The target is an Immunity protein 35 domain-containing protein from Burkholderiaceae.

Target sequence: MELTAERAKEIAQHAITKAGWDGNDAIVVDEYTQEFDVGWVFYYQSARFLETGEFGFSLVGNAPVFVSRQDGYTAFISYLRPVVESIEAFRACGDANAYQVGKVRLTGWLPGADRVEAIQLVRKFASLSLEGAKQAVDCCLASQNADIDTSDVASAKDLVARLAEIGFLSAVVYRSAVA

Starting minibinder: DLLEKYLEILREALEDNGDGAEEFIEKIQENVQEILDNGGDEETAVNFVRLQVRLAKKYAKKK

Here is the predicted structure of the unmutated complex.
């Protein structure tokens, strides 16, 4: 049974309290909570700073907490990348701290998808032969995922965006930090 | 650039604040540099600073 926002906040608060914050009680700041289809991201701050306004008590760079809607999976996530990337990581592999790699997974297509252009894009970004690019795109069209290595994460992101423009569904591959 | 603009907005927001404001700003700048050093983009750094501005405006002690 899916969690309520109130239950998810309780889980986040418990994790925050357990992590310990140098004699300061850290509490969730409700107005900053972000909700997604897969869960919530909770931000928190020193209660003492919130009460007194004195910067000596403030927390800076403290990692927000993701709590999944389905089962209460909980992780402190990175503030060093956009939150949506941590959400995508969780969707992809169940690890909100998974990192992106230079690889794109083709997952489907929409009506009108341009097969010929997809083959050319895959050749360009993956440095594949024509035959290799055709095989990857045709695997996708046969309802099987196909993985395409790119030189780096930036190239993988660019390929995903360009494929979307021509009707192909894809995503940058995430690799779990915990293996 | 846009990041420097938001850092200036932060400094202006804290002009009348009490002890520790300068150290708070230094911590934010350090965190911004950590974001950039770890492959974060300018948008990520700007959003972090905007969060700090909102927090400071609402909760920071004025003097």
């Amino acid at each position: 049974m899916e969690l309520t926002a109130e239950r998810a906040k309780e889980i986040a608060q418990h994790a925050i309290t357990k992590a310990g914050w140098d004699g300061n009680d850290a509490i969730v700041v409700d107005e900053y909570t972000q909700e997604f289809d897969v869960g919530w991201v909770f931000y928190y701050q020193s209660a003492r700073f919130l009460e007194t306004g004195e910067f000596g008590f403030s927390l800076v760079g403290n990692a927000p907490v993701f709590v999944s809607r389905q089962d209460g999976y909980t992780a402190f996530i990175s503030y060093l990348r956009p939150v949506v990337e941590s959400i995508e990581a969780f969707r992809a592999c169940g690890d909100a701290n998974a990192y992106q790699v230079g690889k794109v997974r083709l997952t489907g297509w929409l009506p009108g998808a341009d097969r010929v252009e997809a083959i050319q894009l895959v050749r360009k970004f993956a440095s594949l032969s024509l035959e290799g690019a055709k095989q990857a795109v045709d695997c996708c069209l046969a309802s099987q995922n196909a993985d395409i290595d790119t030189s780096d994460v930036a190239s993988a992101k660019d390929l995903v965006a360009r494929l979307a423009e021509i009707g192909f569904l894809s995503a940058v591959v995430y690799r779990s930090a915990v293996a | 650039d846009l990041l420097e603009k938001y850092l200036e907005i932060l400094r202006e927001a804290l002009e009348d604040n009490g002890d520790g404001a300068e150290e708070f700003i230094e911590k934010i700048q350090e965190n911004v540099q950590e974001i950039l050093d770890n492959g974060g983009d300018e948008e990520t750094a700007v959003n972090f600073v905007r969060l700090q501005v909102r927090l400071a405006k609402k909760y920071a002690k004025k003097k």

All structures and outcomes here are computed, from predicted complexes assessed at the interface, and none is measured.

## Mutant 1

With Tyr59→Val and Lys63→Gln, the binder is predicted to end up binding about as well as before. On binder helix 3, valine keeps target Phe49 and trades target Leu50 for Gly53 and Phe55, while Gln63 in the tail only grazes the surface. Binder Lys58 picks up target Leu50, perhaps compensating for the missing ring. The starting design remains the reference.

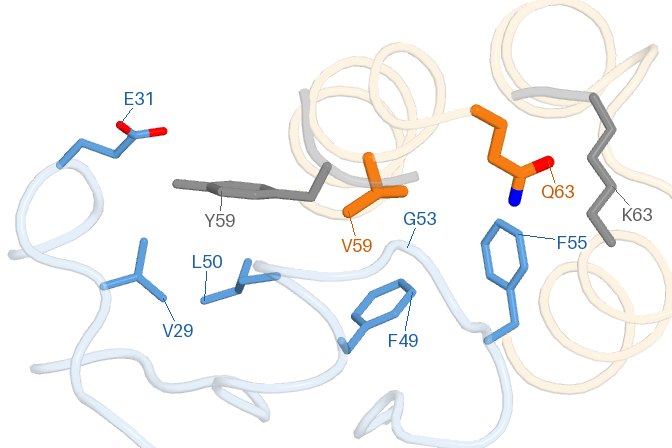
Tyr59→Val and Lys63→Gln (old side chains gray, new orange), with target Val29, Glu31, Phe49, Leu50, Gly53 and Phe55 in blue. Only one of the repeated predictions is pictured each time, with dashes for its possible hydrogen bonds; the text follows the consensus of the predictions, so the two can differ.

## Mutant 2

The Lys27→Arg, Ile28→Val, Glu30→Asn mutant is expected to gain affinity and becomes the reference. On helix 2, Lys27 simply lies against target Val60. Arginine keeps that contact and adds hydrogen bonds to target Ser58 and the backbone of target Phe55 and Ser58. Val28 also settles against target Val60, while position 30 makes no lasting contact. Arginine's donor-rich tip is a plausible cause, though it is not tested alone.

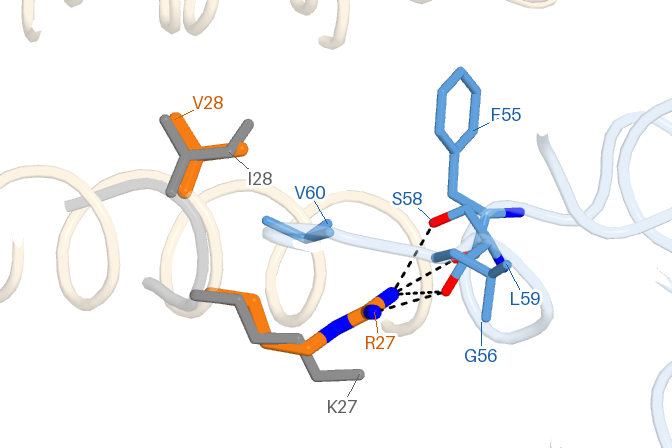
Lys27→Arg and Ile28→Val, with target Phe55, Gly56, Ser58, Leu59 and Val60.

## Mutant 3

With Ala56→Trp and Lys58→Glu, the binder is modelled to bind far more loosely, with no reliable placement on the target. In the reference, helix 3 uses Lys58 for a salt bridge to target Glu31, and Ala56 brushes target Phe55. Charge repulsion and crowding are both reasonable suspects.

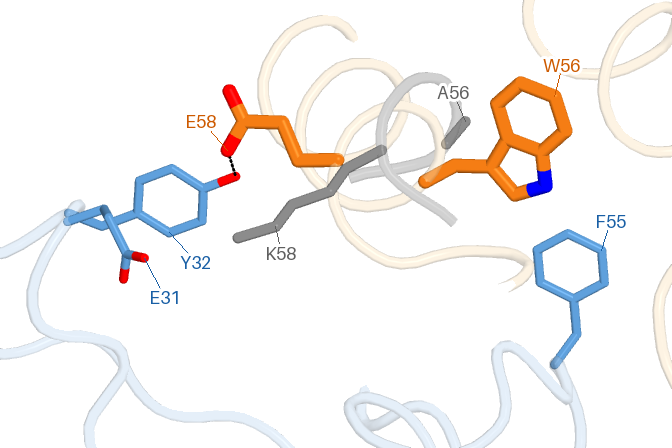
Lys58→Glu and Ala56→Trp, with target Glu31, Tyr32 and Phe55.

## Mutant 4

Gly40→Tyr, Arg54→Ser and Tyr59→Val together are computed to be affinity-reducing. Loop residue Tyr40 reaches target Leu80, Arg81 and Pro82, Ser54 hydrogen-bonds to target Tyr32, and Val59 exchanges target Phe55 for Gly53. However, binder Val28 leaves target Val60, and binder Asn38 leaves target Leu80. Replacing a flexible glycine may strain the loop more than the new contacts repay.

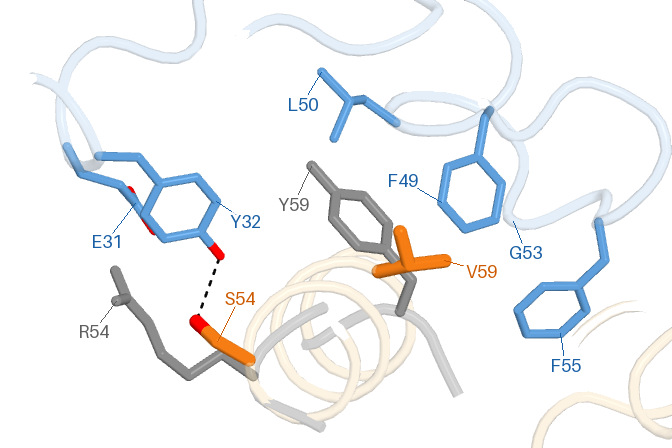
Tyr59→Val and Arg54→Ser, with target Glu31, Tyr32, Phe49, Leu50, Gly53 and Phe55.

## Mutant 5

In this binder, Leu14→Ile with Glu34→Gln leaves predicted binding about the same, so the reference stays. Isoleucine on helix 1 still meets target Phe55, and glutamine on helix 2 still hydrogen-bonds to target Tyr79. That bond apparently needs no negative charge.

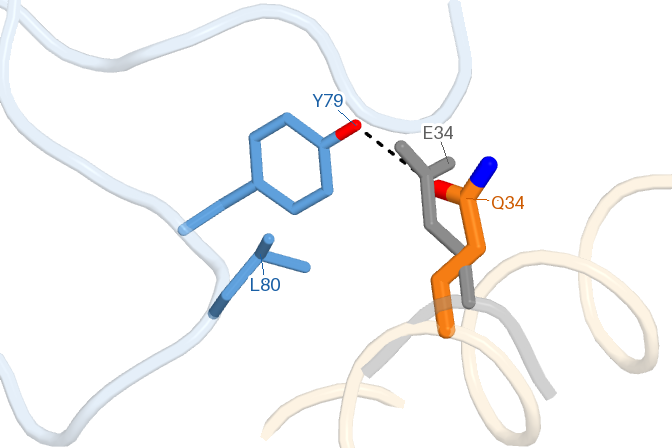
Glu34→Gln, with target Tyr79 and Leu80.

## Mutant 6

The predicted verdict on Ile35→Met, Leu51→Ala and Ala56→Val is reduced binding. Met35 keeps target Leu80 and adds Tyr79, but Ala51 gives up a light contact with target Tyr43. Val56 still only skims target Phe55, which binder Tyr59 no longer reaches. A poorer fit along helix 3 may outweigh the methionine's extra reach.

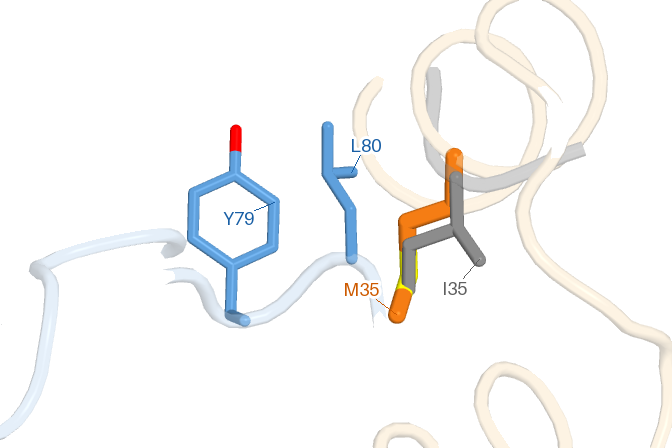
Ile35→Met, with target Tyr79 and Leu80.

## Mutant 7

As for Ala21→Met, Glu23→Gln and Leu55→Ile, the binder ends up binding far worse in the prediction. Ala21 rests on target Phe55, whereas methionine finds no stable partner, and binder Arg27 loses its bond to the target Ser58 side chain. Gln23 stays off the interface, and Ile55 keeps target Phe49 while adding Tyr32. Position 21 may lack room, though these modest shifts hardly explain so large a drop.

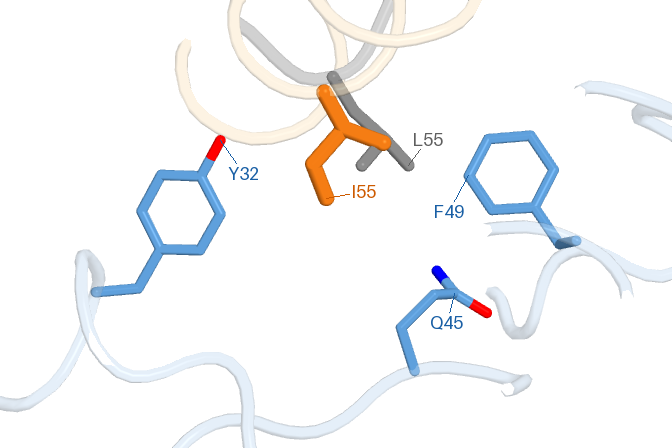
Leu55→Ile, with target Tyr32, Gln45 and Phe49.

## Mutant 8

The Leu51→Ala, Tyr59→Ala mutant is expected to lose much of its affinity, and no trustworthy complex emerges. In the reference, Tyr59 covers target Phe49, Leu50 and Phe55, and Leu51 lightly meets target Tyr32 and Tyr43. Trimming both probably leaves helix 3 too little hydrophobic surface for this aromatic patch.

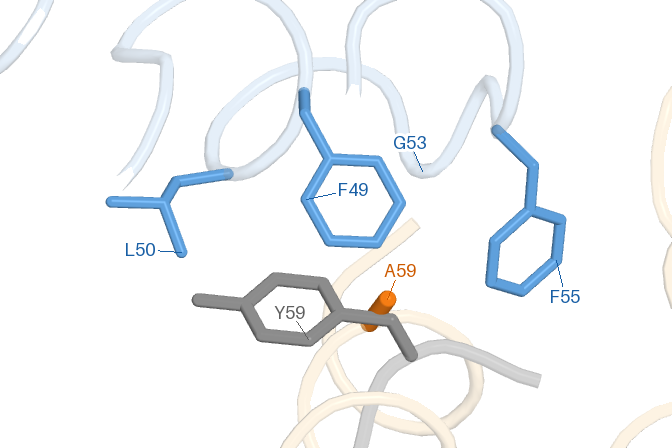
Tyr59→Ala, with target Phe49, Leu50, Gly53 and Phe55.

## Mutant 9

Carrying Phe24→Tyr, Phe48→Tyr and Ala56→Arg, the binder is predicted to hold the target far more loosely, in an uncertain orientation. Both original phenylalanines lean on target Val60, and Phe24 also meets target Phe55 and Ser58. Burying hydroxyls there could be costly, as could putting a long, charged arginine beside target Phe55.

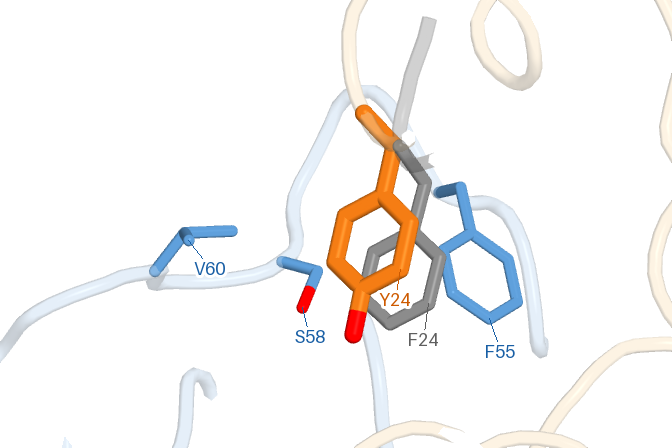
Phe24→Tyr, with target Phe55, Ser58 and Val60.

## Mutant 10

Leu51→Met with Ala56→Lys is modelled as strongly affinity-reducing. Met51 engages target Tyr32 and Tyr43 more fully, as Lys56 does target Phe55. Yet binder helix 2 loses ground: Ala21 leaves target Phe55, Arg27 lets go of the target Ser58 side chain, and Val28 leaves target Val60. Added bulk on one helix may be displacing its neighbour.

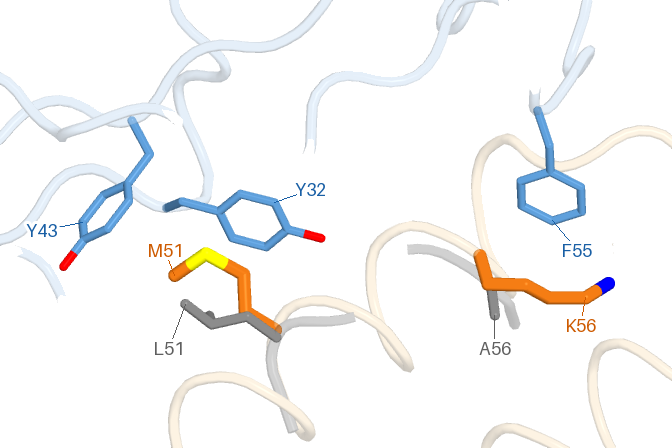
Leu51→Met and Ala56→Lys, with target Tyr32, Tyr43 and Phe55.

## Mutant 11

Here, Ala21→Lys with Ala56→Lys sharply reduces predicted binding and leaves no dependable binding mode. Both alanines sit by target Phe55. Flanking that nonpolar ring with long, charged side chains likely spoils the space it occupies.

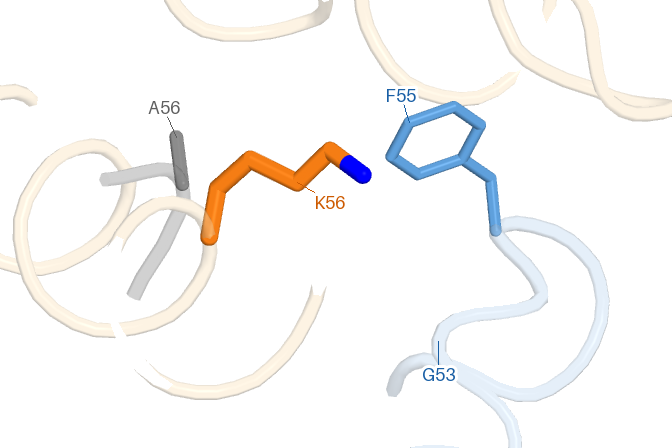
Ala56→Lys, with target Gly53 and Phe55.

## Mutant 12

The computed verdict on Leu14→Ile, Glu23→Leu and Arg54→Tyr is weaker binding. Ile14 retains target Phe55, and Leu23 stays out of contact. Tyr54 keeps target Tyr32 and adds a hydrogen bond to target Glu31. Losses elsewhere may outweigh it: binder Arg27, Val28 and Leu55 part from the target's Ser58 side chain, Val60 and Phe49, respectively.

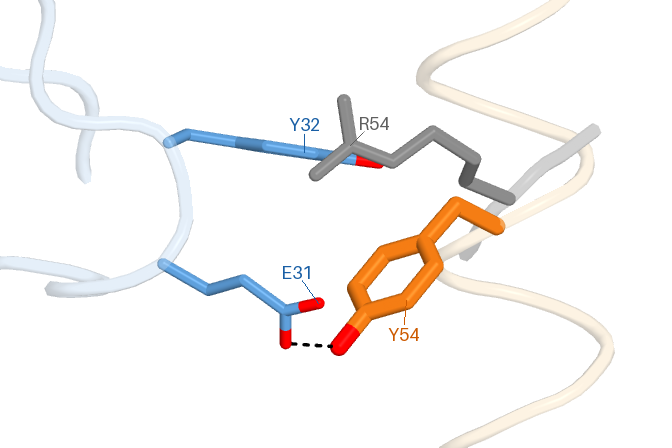
Arg54→Tyr, with target Glu31 and Tyr32.

## Mutant 13

With Asn31→Ala and Arg54→Ser, the binder is predicted to end up binding better, giving a new reference. Ala31 stays against target Tyr79, and Ser54 adds a hydrogen bond to target Tyr32, which arginine only rests on. Binder Phe48 now reaches target Gly61 and Tyr79, possibly because alanine makes room, although some packing elsewhere is lost. Ser54 also appears in the weaker mutant 4, so its bond alone guarantees nothing.

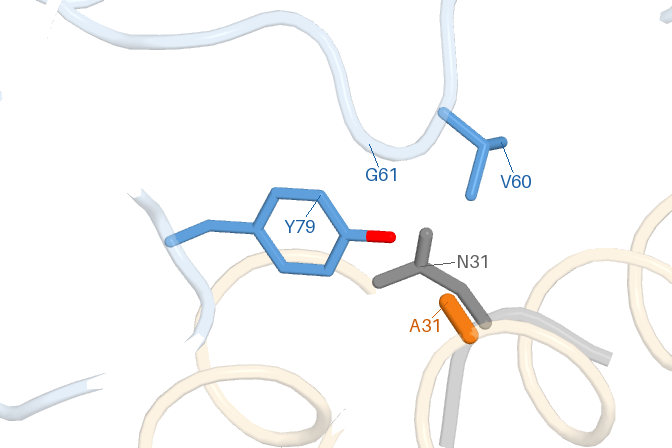
Asn31→Ala, with target Val60, Gly61 and Tyr79.

## Mutant 14

The Arg27→Ile, Ile35→Trp, Tyr59→Phe mutant is expected to lose a great deal of affinity, and it cannot be placed with confidence. Isoleucine cannot make arginine's hydrogen bonds to target Phe55 and Ser58. Phenylalanine lacks the hydroxyl of Tyr59, which in this reference bonds to target Glu31, and tryptophan may crowd target Tyr79 and Leu80. Any of these could contribute.

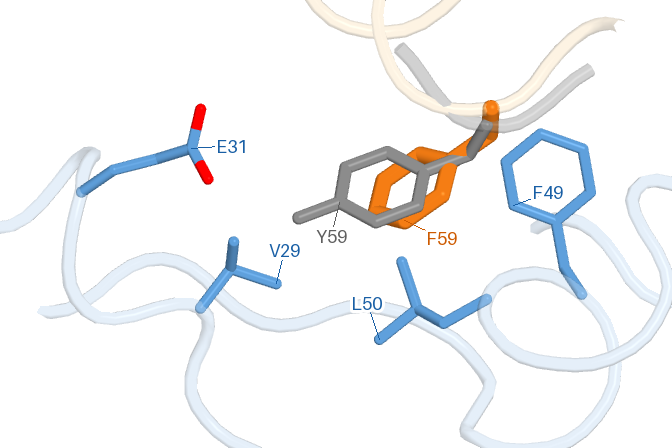
Tyr59→Phe, laid onto the earlier design's pose, with target Val29, Glu31, Phe49 and Leu50.

## Mutant 15

With Ile25→Phe and Glu34→Arg on helix 2, the binder is modelled to bind more tightly and becomes the reference. Arg34 preserves the hydrogen bond to target Tyr79 but drops target Leu80, and position 25 has no lasting target contact before or after. Elsewhere, binder Val28 regains target Val60, and binder Ala56 closes on target Phe55. The direct contacts do not explain the gain, which might come from repacking within the binder.

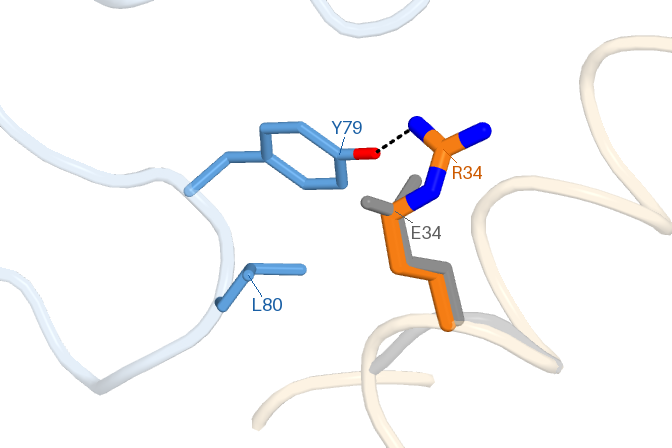
Glu34→Arg, with target Tyr79 and Leu80.

## Mutant 16

Arg34→Lys with Phe48→Asp is classed as affinity-reducing in the prediction. Lysine lies against target Leu80 and forfeits the bond to target Tyr79. Phe48 spans target Val60, Gly61 and Tyr79, whereas aspartate scarcely reaches the tyrosine. A short, charged group seems a poor match for that largely nonpolar surface, though either loss could matter.

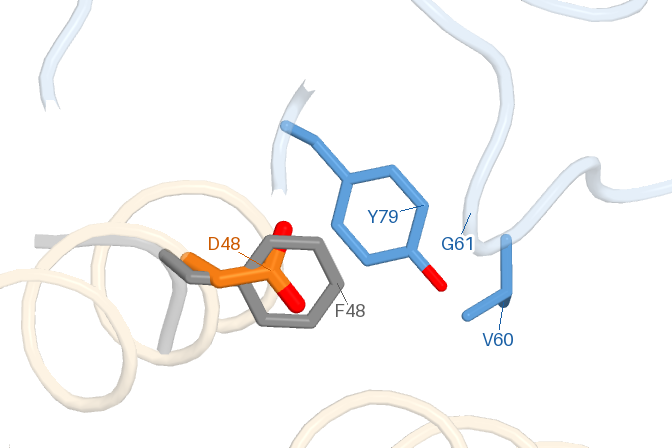
Phe48→Asp, with target Val60, Gly61 and Tyr79.

## Mutant 17

In this binder, Phe24→His, Thr44→Ser and Tyr59→Gly reduce computed binding. His24 keeps target Phe55 but loses Ser58 and Val60, and Ser44 shifts from target Arg81 to Pro82. Gly59 abandons target Leu50 and only brushes Phe49 and Gly53. Thinner hydrophobic coverage is a likely cause, and glycine may also loosen the end of helix 3.

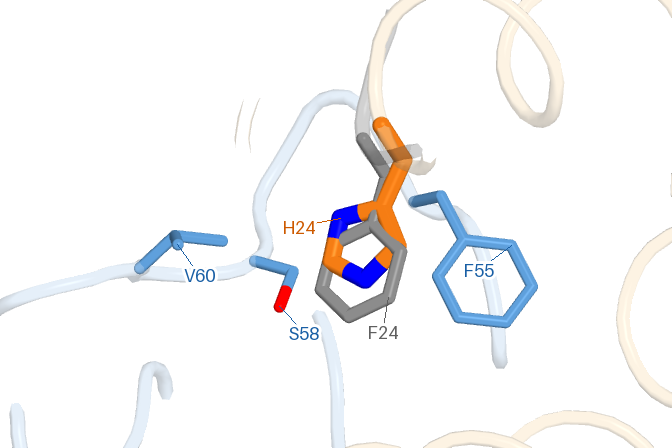
Phe24→His, with target Phe55, Ser58 and Val60.

## What this target wants

The best design is mutant 15, which is predicted to bind far better than the start and has a confidently modelled interface. It carries Ile25→Phe, Lys27→Arg, Ile28→Val, Glu30→Asn, Asn31→Ala, Glu34→Arg and Arg54→Ser.

Final sequence: DLLEKYLEILREALEDNGDGAEEFFERVQNAVQRILDNGGDEETAVNFVRLQVSLAKKYAKKK

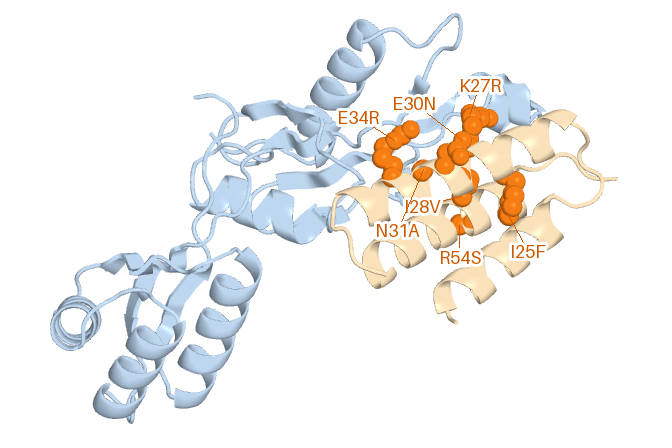
The final complex, with the target pale blue, the binder pale orange and side chains that differ from the start as orange spheres.

The predictions favor a snug, nonpolar cradle for target Phe55, built from binder Leu14 and Phe24 with small alanines at 21, 56 and 60. Next to it, they favor Arg27 hydrogen-bonding to target Phe55 and Ser58, and hydrophobic Val28 and Phe48 over target Val60. Around target Tyr79 and Leu80, the preferred binder has a small residue at 31, a hydrogen-bonding one at 34 and an aliphatic one at 35.

Along helix 3, the favored design sets Leu51, Ser54 and Leu55 against target Tyr32, and pairs Lys58 with target Glu31. Binder position 59 supplies hydrophobic cover for target Phe49, with valine tolerated in the starting background.

The predictions disfavor combinations that put bulk or charge at binder positions 21 or 56, add polarity at 24 or 48, remove Arg27, reverse the charge at 58, or strip back 51 or 59. Since every mutant combines substitutions, these preferences are inferences. A new local contact often comes with losses elsewhere, so judge each change across the whole interface.